The target is a WGR domain-containing protein from Pacificimonas flava: MSANLPFKPLAFRACSENGRIARHYEIEASRDLFGGTIVETRWGRIGQRYRECRRFFPSEEEAAEYVRTILNRRAHAERRIGIPYRLF

The starting binder was a 117-residue nanobody: QVQLVESGGGLVQPGGSLRLSCAASRSISEFLLMGWYRQAPGKERESVASHLVGDFILYADSVKGRFTISRDNAKNTVYLQMNSLKPEDTAVYYCTTISLRRWVRSWGQGTQVTVSS

Predicted structure:
Amino acid sequence: MSANLPFKPLAFRACSENGRIARHYEIEASRDLFGGTIVETRWGRIGQRYRECRRFFPSEEEAAEYVRTILNRRAHAERRIGIPYRLF
Amino acid sequence: QVQLVESGGGLVQPGGSLRLSCAASRSISEFLLMGWYRQAPGKERESVASHLVGDFILYADSVKGRFTISRDNAKNTVYLQMNSLKPEDTAVYYCTTISLRRWVRSWGQGTQVTVSS
Repeated sequence: MSANLPFKPLAFRACSENGRIARHYEIEASRDLFGGTIVETRWGRIGQRYRECRRFFPSEEEAAEYVRTILNRRAHAERRIGIPYRLF
Repeated sequence: QVQLVESGGGLVQPGGSLRLSCAASRSISEFLLMGWYRQAPGKERESVASHLVGDFILYADSVKGRFTISRDNAKNTVYLQMNSLKPEDTAVYYCTTISLRRWVRSWGQGTQVTVSS
């Protein structure tokens, strides 16, 4: 009946061969009882305590725009560092 | 709600190529992600390639350099070009989307890819 299925957090990493770059990025979204959306992000150097950010959005449109913005920033960062992110 | 129709699977020899297609019933602009997962017998379903917003593309390590994901926004279709196929690539390949509306993941019915001499 419902098409709303849970999914694992989306996670990706950028790692250089010499280990100087070892970045982790993770994004997860969930719904509350009132139709709002909670977007959680975790990031940092692999093997260290990750930074976290949790944002609440009362509308799906606002949450979607936020997610588009942060993912576009990650795509631009990949071009700057020259090391592609890979699924984790 | 979202219908995903895969095509392009089949039987191929090692070293061969296949191109998978997945047509979505909704505009690509509604998706955070369109991509491909695969599941081999006795194994868990695993991510293969994902096309996120913009030109942000992610690959599993096992397929990087051999597989290429692309999309045609006008046709609401995502493609997986699979080159240099190996027996280890044998699996049912599933198209998947994550919708920004309601944060819903959807799956296609799957298409079989078999790499065997």

The site on the target combined a helical stretch (including E60, A64, V67, R68, L71, N72 and A75), strand residues (including L10, F12, I27, A29 and R31) and loop residues such as F7, Y85, R86 and L87. Numbering is sequential along each chain and follows no antibody scheme. Every structure and every change in binding was computed, not measured. Each candidate was compared with the parent, the best design up to that point. Mutated residues always belong to the binder, and the residues they touch to the target.

The first candidate carried L58F in CDR2, where the leucine lay against the target's F12, Y85 and L87. The mutation was predicted to be tolerated, and the parent stayed. Phenylalanine kept those partners and added R86, which suggests room for a larger nonpolar group but little benefit from one.

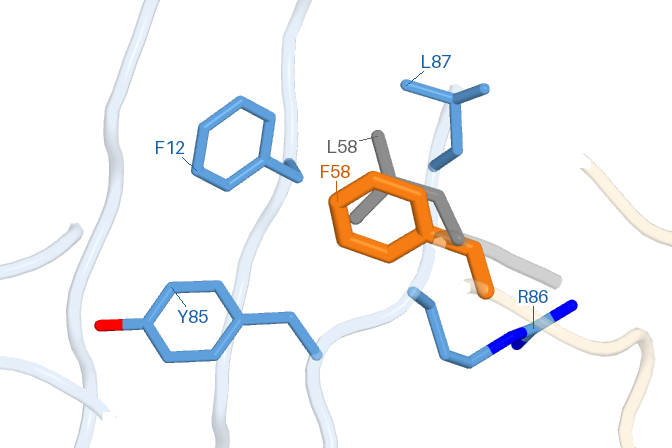
L58F beside the target's F12, Y85, R86 and L87, with the old side chain gray, the new one orange and target residues blue. Here and below, any dashes link polar atoms that lie close in one sampled model; some don't hold up in repeat predictions, and the text doesn't count them.

F56S and I57S came together in CDR2. F56 had rested on the target's F12, R74, A75 and Y85, while I57 only grazed Y85. In silico the candidate was level with the parent, which was retained. S56 merely brushed N72, A75 and H76, and S57 made no lasting contact. So much lost packing might have been costly, and the contacts do not explain why it was not.

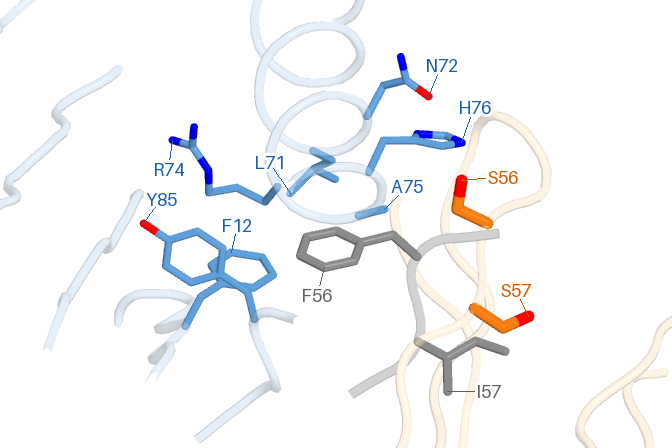
F56S and I57S near the target's F12, R74, A75 and Y85.

L52W replaced a CDR2 leucine that leaned on the target's L71. This candidate underperformed in silico and was dropped. No reliable binding arrangement emerged, so crowding by the large indole ring is only a guess.

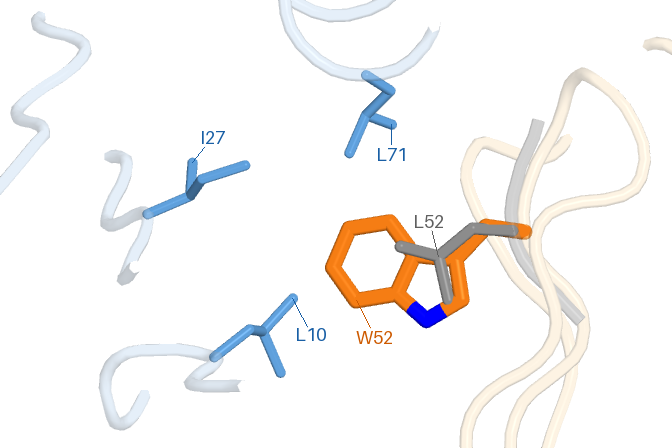
L52W with the target's L10, I27 and L71.

The next candidate combined D55G in CDR2 with R102S in CDR3. D55 had no consistent partner, and R102 made a backbone hydrogen bond to the target's R31, with their positive charges close together. The pair outperformed the parent in silico by a wide margin and became the new parent. G55 lightly touched A75, and S102 lightly touched R31. The binder's L32 traded L71 for L10, its L52 gained F12, and its Y37 reached L87. Relief of charge repulsion is a plausible cause, as is glycine's backbone freedom, but neither mutation was tested alone.

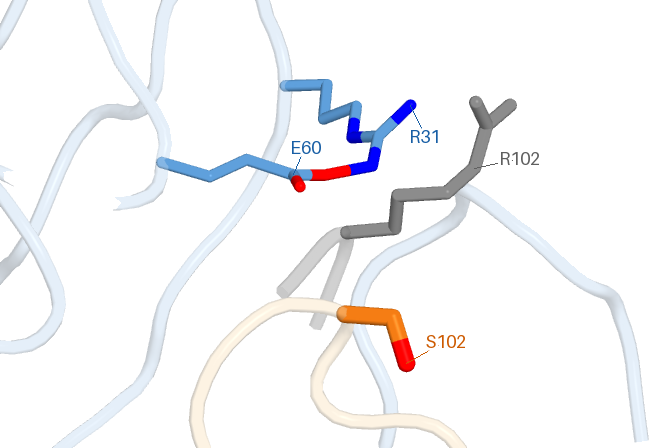
R102S near the target's R31 and E60.

R105E reversed the charge of a CDR3 residue that had no regular target contact in this parent. It was predicted to be damaging and was not kept. The glutamate found no partner either, but the binder's L33, Y37 and L52 lost L10, L87 and F12, respectively, with L52 moving onto L71. The effect was probably indirect.

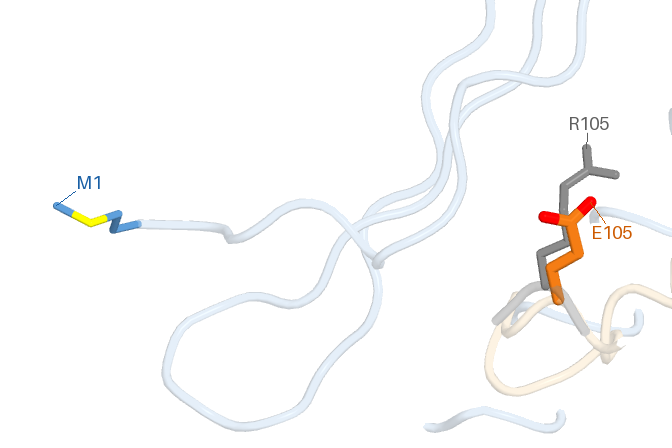
R105E with the target's M1.

L58Y was paired with R101M in CDR3. L58 had contacted the target's F12, Y85, R86 and L87, and R101 lay along E60. The candidate underperformed badly in silico and was discarded. Y58 held only R86 and L87, while M101 touched E60 and E61 with no charge to complement them. Since phenylalanine had been tolerated at 58 in the starting design, the added hydroxyl or the lost positive charge may have been responsible.

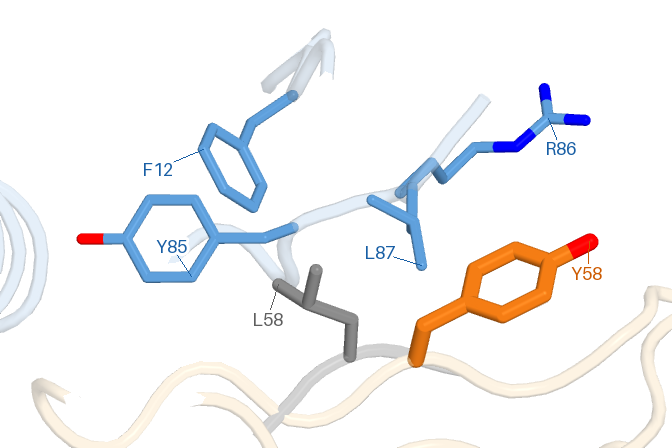
L58Y among the target's F12, Y85, R86 and L87.

V53F and R101K altered a CDR2 valine that sat on the target's R68 and L71, and the arginine beside E60. Together they were predicted to be highly damaging, so the parent stood. F53 retained R68 but lost L71, and K101 still met E60. The binder's L100 also lost V67, and its W103 lost E28. With the charge preserved, either the ring fitted poorly or lysine could not stand in for arginine, or both.

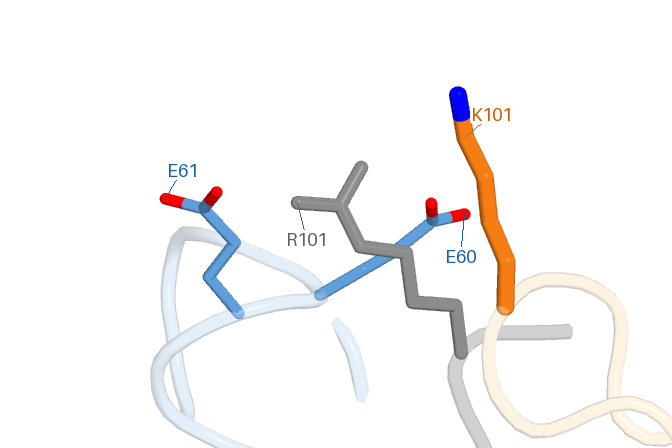
R101K beside the target's E60 and E61.

G54Y and R101N followed. The CDR2 glycine had skimmed the target's R68, L71, N72 and A75, and R101 again started against E60. This combination fell far short of the parent in silico and was set aside. Its placement on the target was too uncertain to interpret, although a tyrosine might struggle to fit where glycine ran so near the helix.

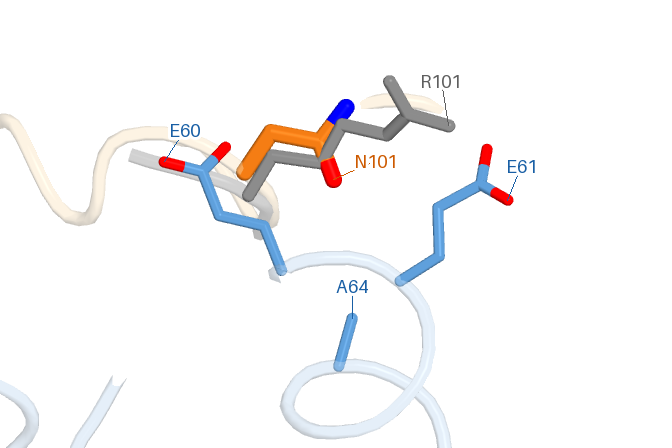
R101N with the target's E60, E61 and A64.

F56M changed the ring lying against the target's F12, R74, A75, E78 and Y85. It was predicted to be advantageous and joined D55G and R102S in the new parent. Methionine kept the same partners, and the binder's G54 gained a backbone hydrogen bond to N72, though its L33 lost L10. A flexible side chain may have let CDR2 settle better against the helix. That would fit the earlier tolerance of serine, which had also suggested that the ring was dispensable.

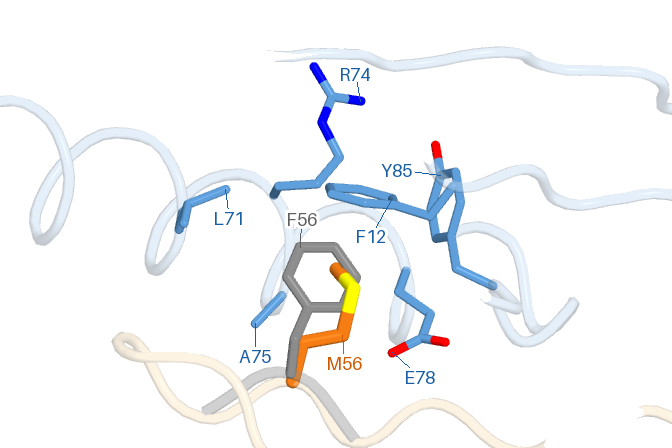
F56M among the target's F12, R74, A75, E78 and Y85.

V104E put a charge on a CDR3 position with no persistent target contact. Predicted binding was essentially unchanged, and the mutation was not adopted. The glutamate also stayed clear of the target, probably facing solvent.

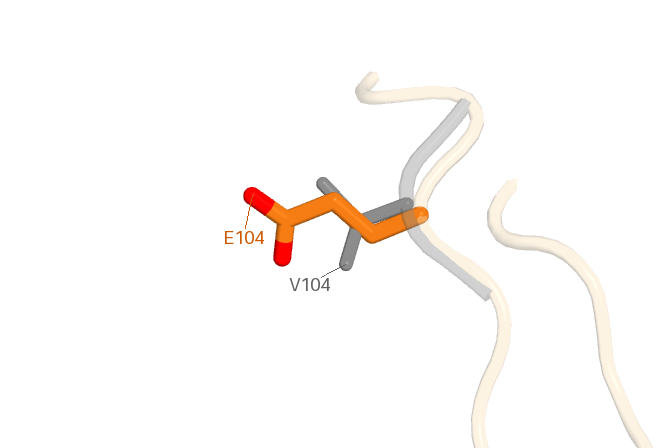
V104E, with no target residue close enough to be drawn.

M34V shortened a CDR1 residue that likewise lacked a stable target contact. It was predicted to be tolerated, leaving the parent in place. Valine made no contact either, so the interface was apparently indifferent to the swap.

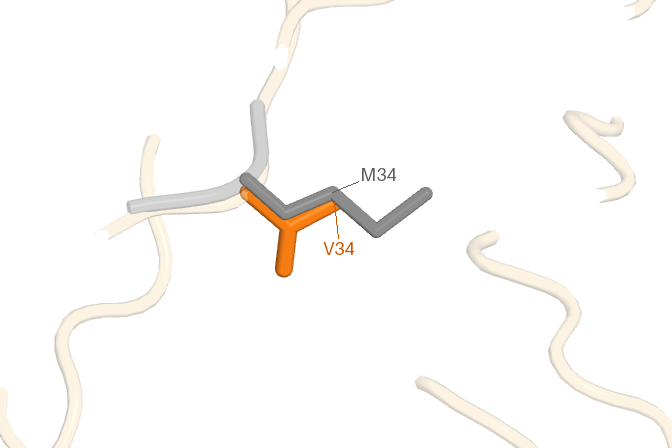
M34V, with no target residue near enough to show.

L33Y replaced the neighboring CDR1 leucine, which touched the target's L87. The prediction was of severe damage, and the candidate was rejected. Tyrosine left L87 and only grazed L10, and the binder's framework residue S47 lost L87 too. The larger, more polar side chain seems to have fitted this nonpolar patch poorly.

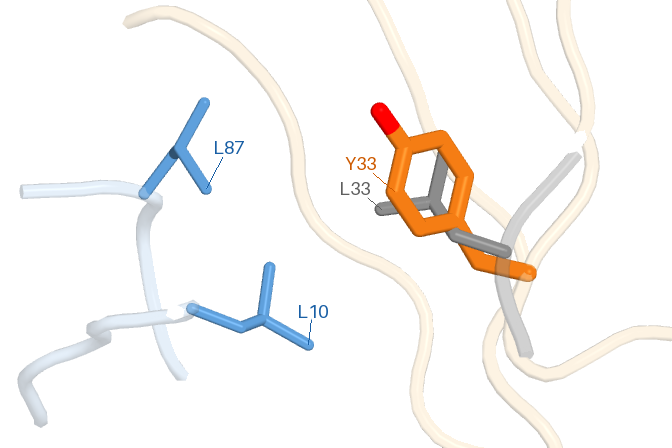
L33Y with the target's L10 and L87.

L32D substituted an acid for the CDR1 leucine resting on the target's L10. It underperformed greatly in silico and went no further. D32 formed a salt bridge with R68, but the binder shifted, its L52 left L10, and its G54 lost the bond to N72. The new ion pair apparently could not repay the loss of nonpolar packing and the original seating.

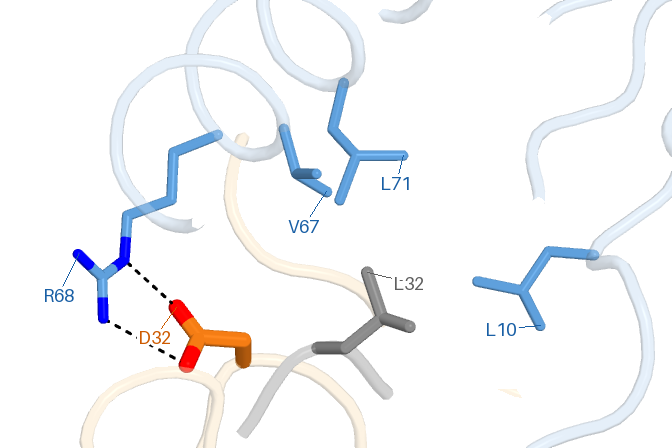
L32D near the target's L10, V67, R68 and L71.

M56F restored the ring at the position contacting the target's F12, R74, A75, E78 and Y85. It came with W103L in CDR3, where tryptophan spanned F7, I27, E28, A29 and V67. The two were predicted to be very damaging and were not carried forward. F56 kept methionine's partners, whereas L103 held F7 and V67 but exchanged the strand residues for A63 and A64. Undoing an earlier gain and losing the strand probably both contributed.

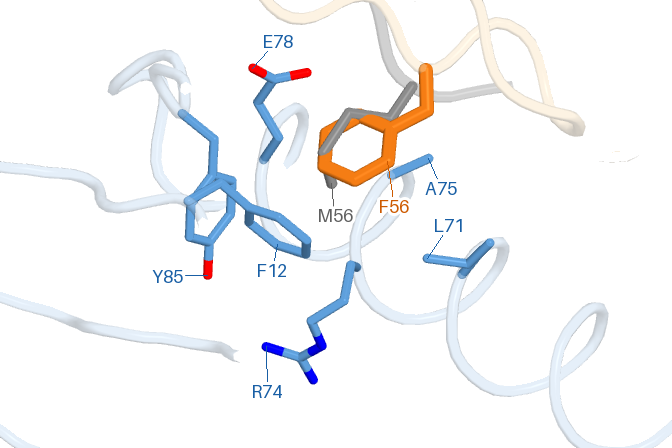
M56F among the target's F12, R74, A75, E78 and Y85.

G54D and L100Q changed the glycine bonded to the target's N72 and a CDR3 leucine lying on A64 and V67. The parent outperformed this candidate by far in silico and remained. The binder moved, and D54 only brushed R68, without the bond to N72. Q100 kept A64 and hydrogen-bonded to R68 but lost V67. The binder's L32 and L52 also left L10. Either polar replacement could have disturbed the close fit along the helix.

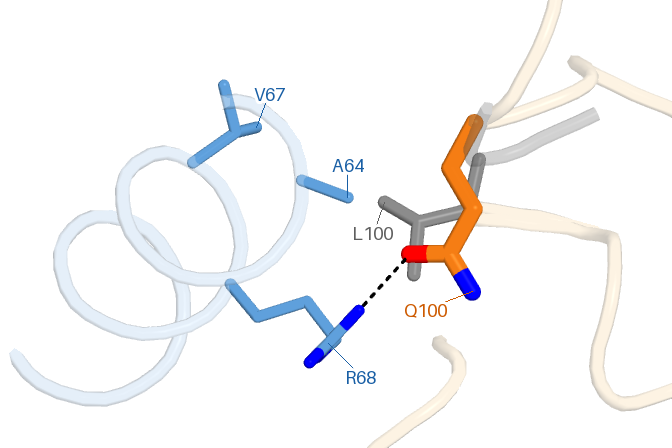
L100Q beside the target's A64, V67 and R68.

M56Q and L100F altered the methionine against the target's F12, R74, A75, E78 and Y85, and the leucine on A64 and V67. A large loss of binding was predicted, so neither was kept. Q56 touched A75 and hydrogen-bonded to E78 but gave up the aromatic residues, while F100 extended to R68. The binder shifted and lost its bond to N72. Because polar serine had been tolerated at 56, albeit in another background, bulk at 100 is a reasonable but unproven suspect.

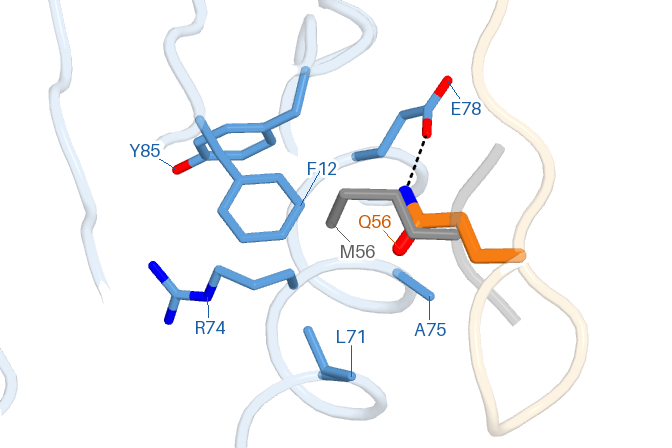
M56Q near the target's F12, A75, E78 and Y85.

W103A cut back the tryptophan covering the target's F7, I27, E28, A29 and V67. It underperformed sharply in silico, and the parent was kept. Alanine reached only F7, and the binder's R101 lost E61. This single mutation suggests that the broad indole, bridging strand and helix, was a major anchor.

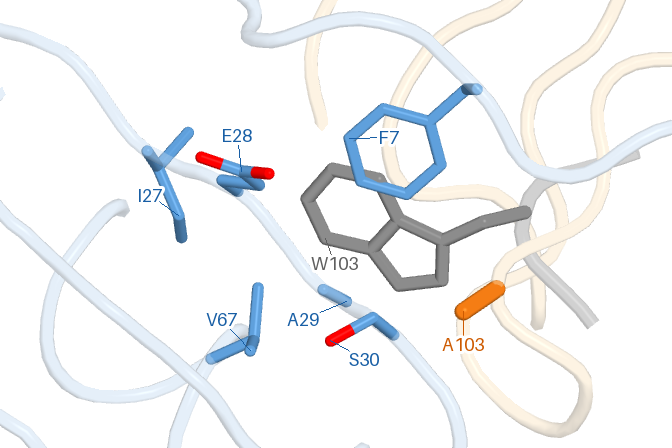
W103A with the target's F7, I27, E28, A29 and V67.

The best design carried D55G, F56M and R102S. It far outperformed the start in silico, and its interface was modelled with confidence.

Its sequence was: QVQLVESGGGLVQPGGSLRLSCAASRSISEFLLMGWYRQAPGKERESVASHLVGGMILYADSVKGRFTISRDNAKNTVYLQMNSLKPEDTAVYYCTTISLRSWVRSWGQGTQVTVSS

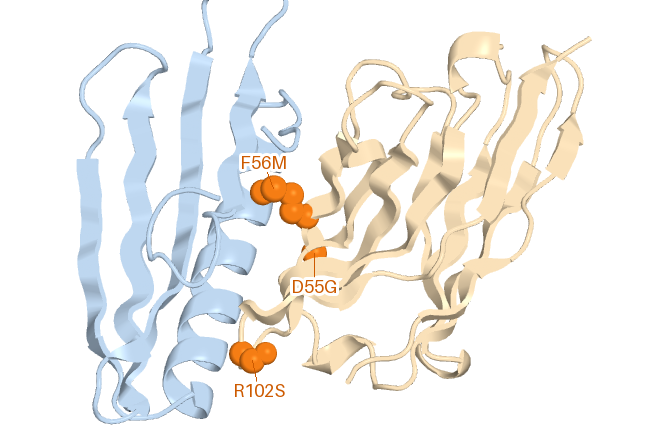
The final complex, with the target pale blue, the binder pale orange and side chains that differ from the start as orange spheres.

Overall, the predictions favored a largely nonpolar interface with closely fitted side chains. In CDR3 they favored W103 across the target's F7, I27, A29 and V67, and in CDR1 they favored leucines at 32 and 33 against L10 and L87. In CDR2, leucine was preferred to tryptophan at 52, and methionine to phenylalanine at 56, beside the target's F12 and Y85. Position 58 accepted leucine or phenylalanine.

The case for the binder's V53, G54 and L100 along the helix, and R101 beside the target's E60 and E61, was less direct: every replacement was disfavored, but each came with a second mutation. The small residues G55 and S102 were likewise favored only as a pair. The binder's D61, salt-bridged to the target's R86, was never tested, while positions 34 and 104 tolerated the changes tried.

The predictions argued against shrinking W103, adding bulk at 33 or 52, placing an acid at 105 and, more tentatively, putting a positive charge next to the target's R31. Above all, they did not reward giving up nonpolar packing for a new salt bridge or hydrogen bond.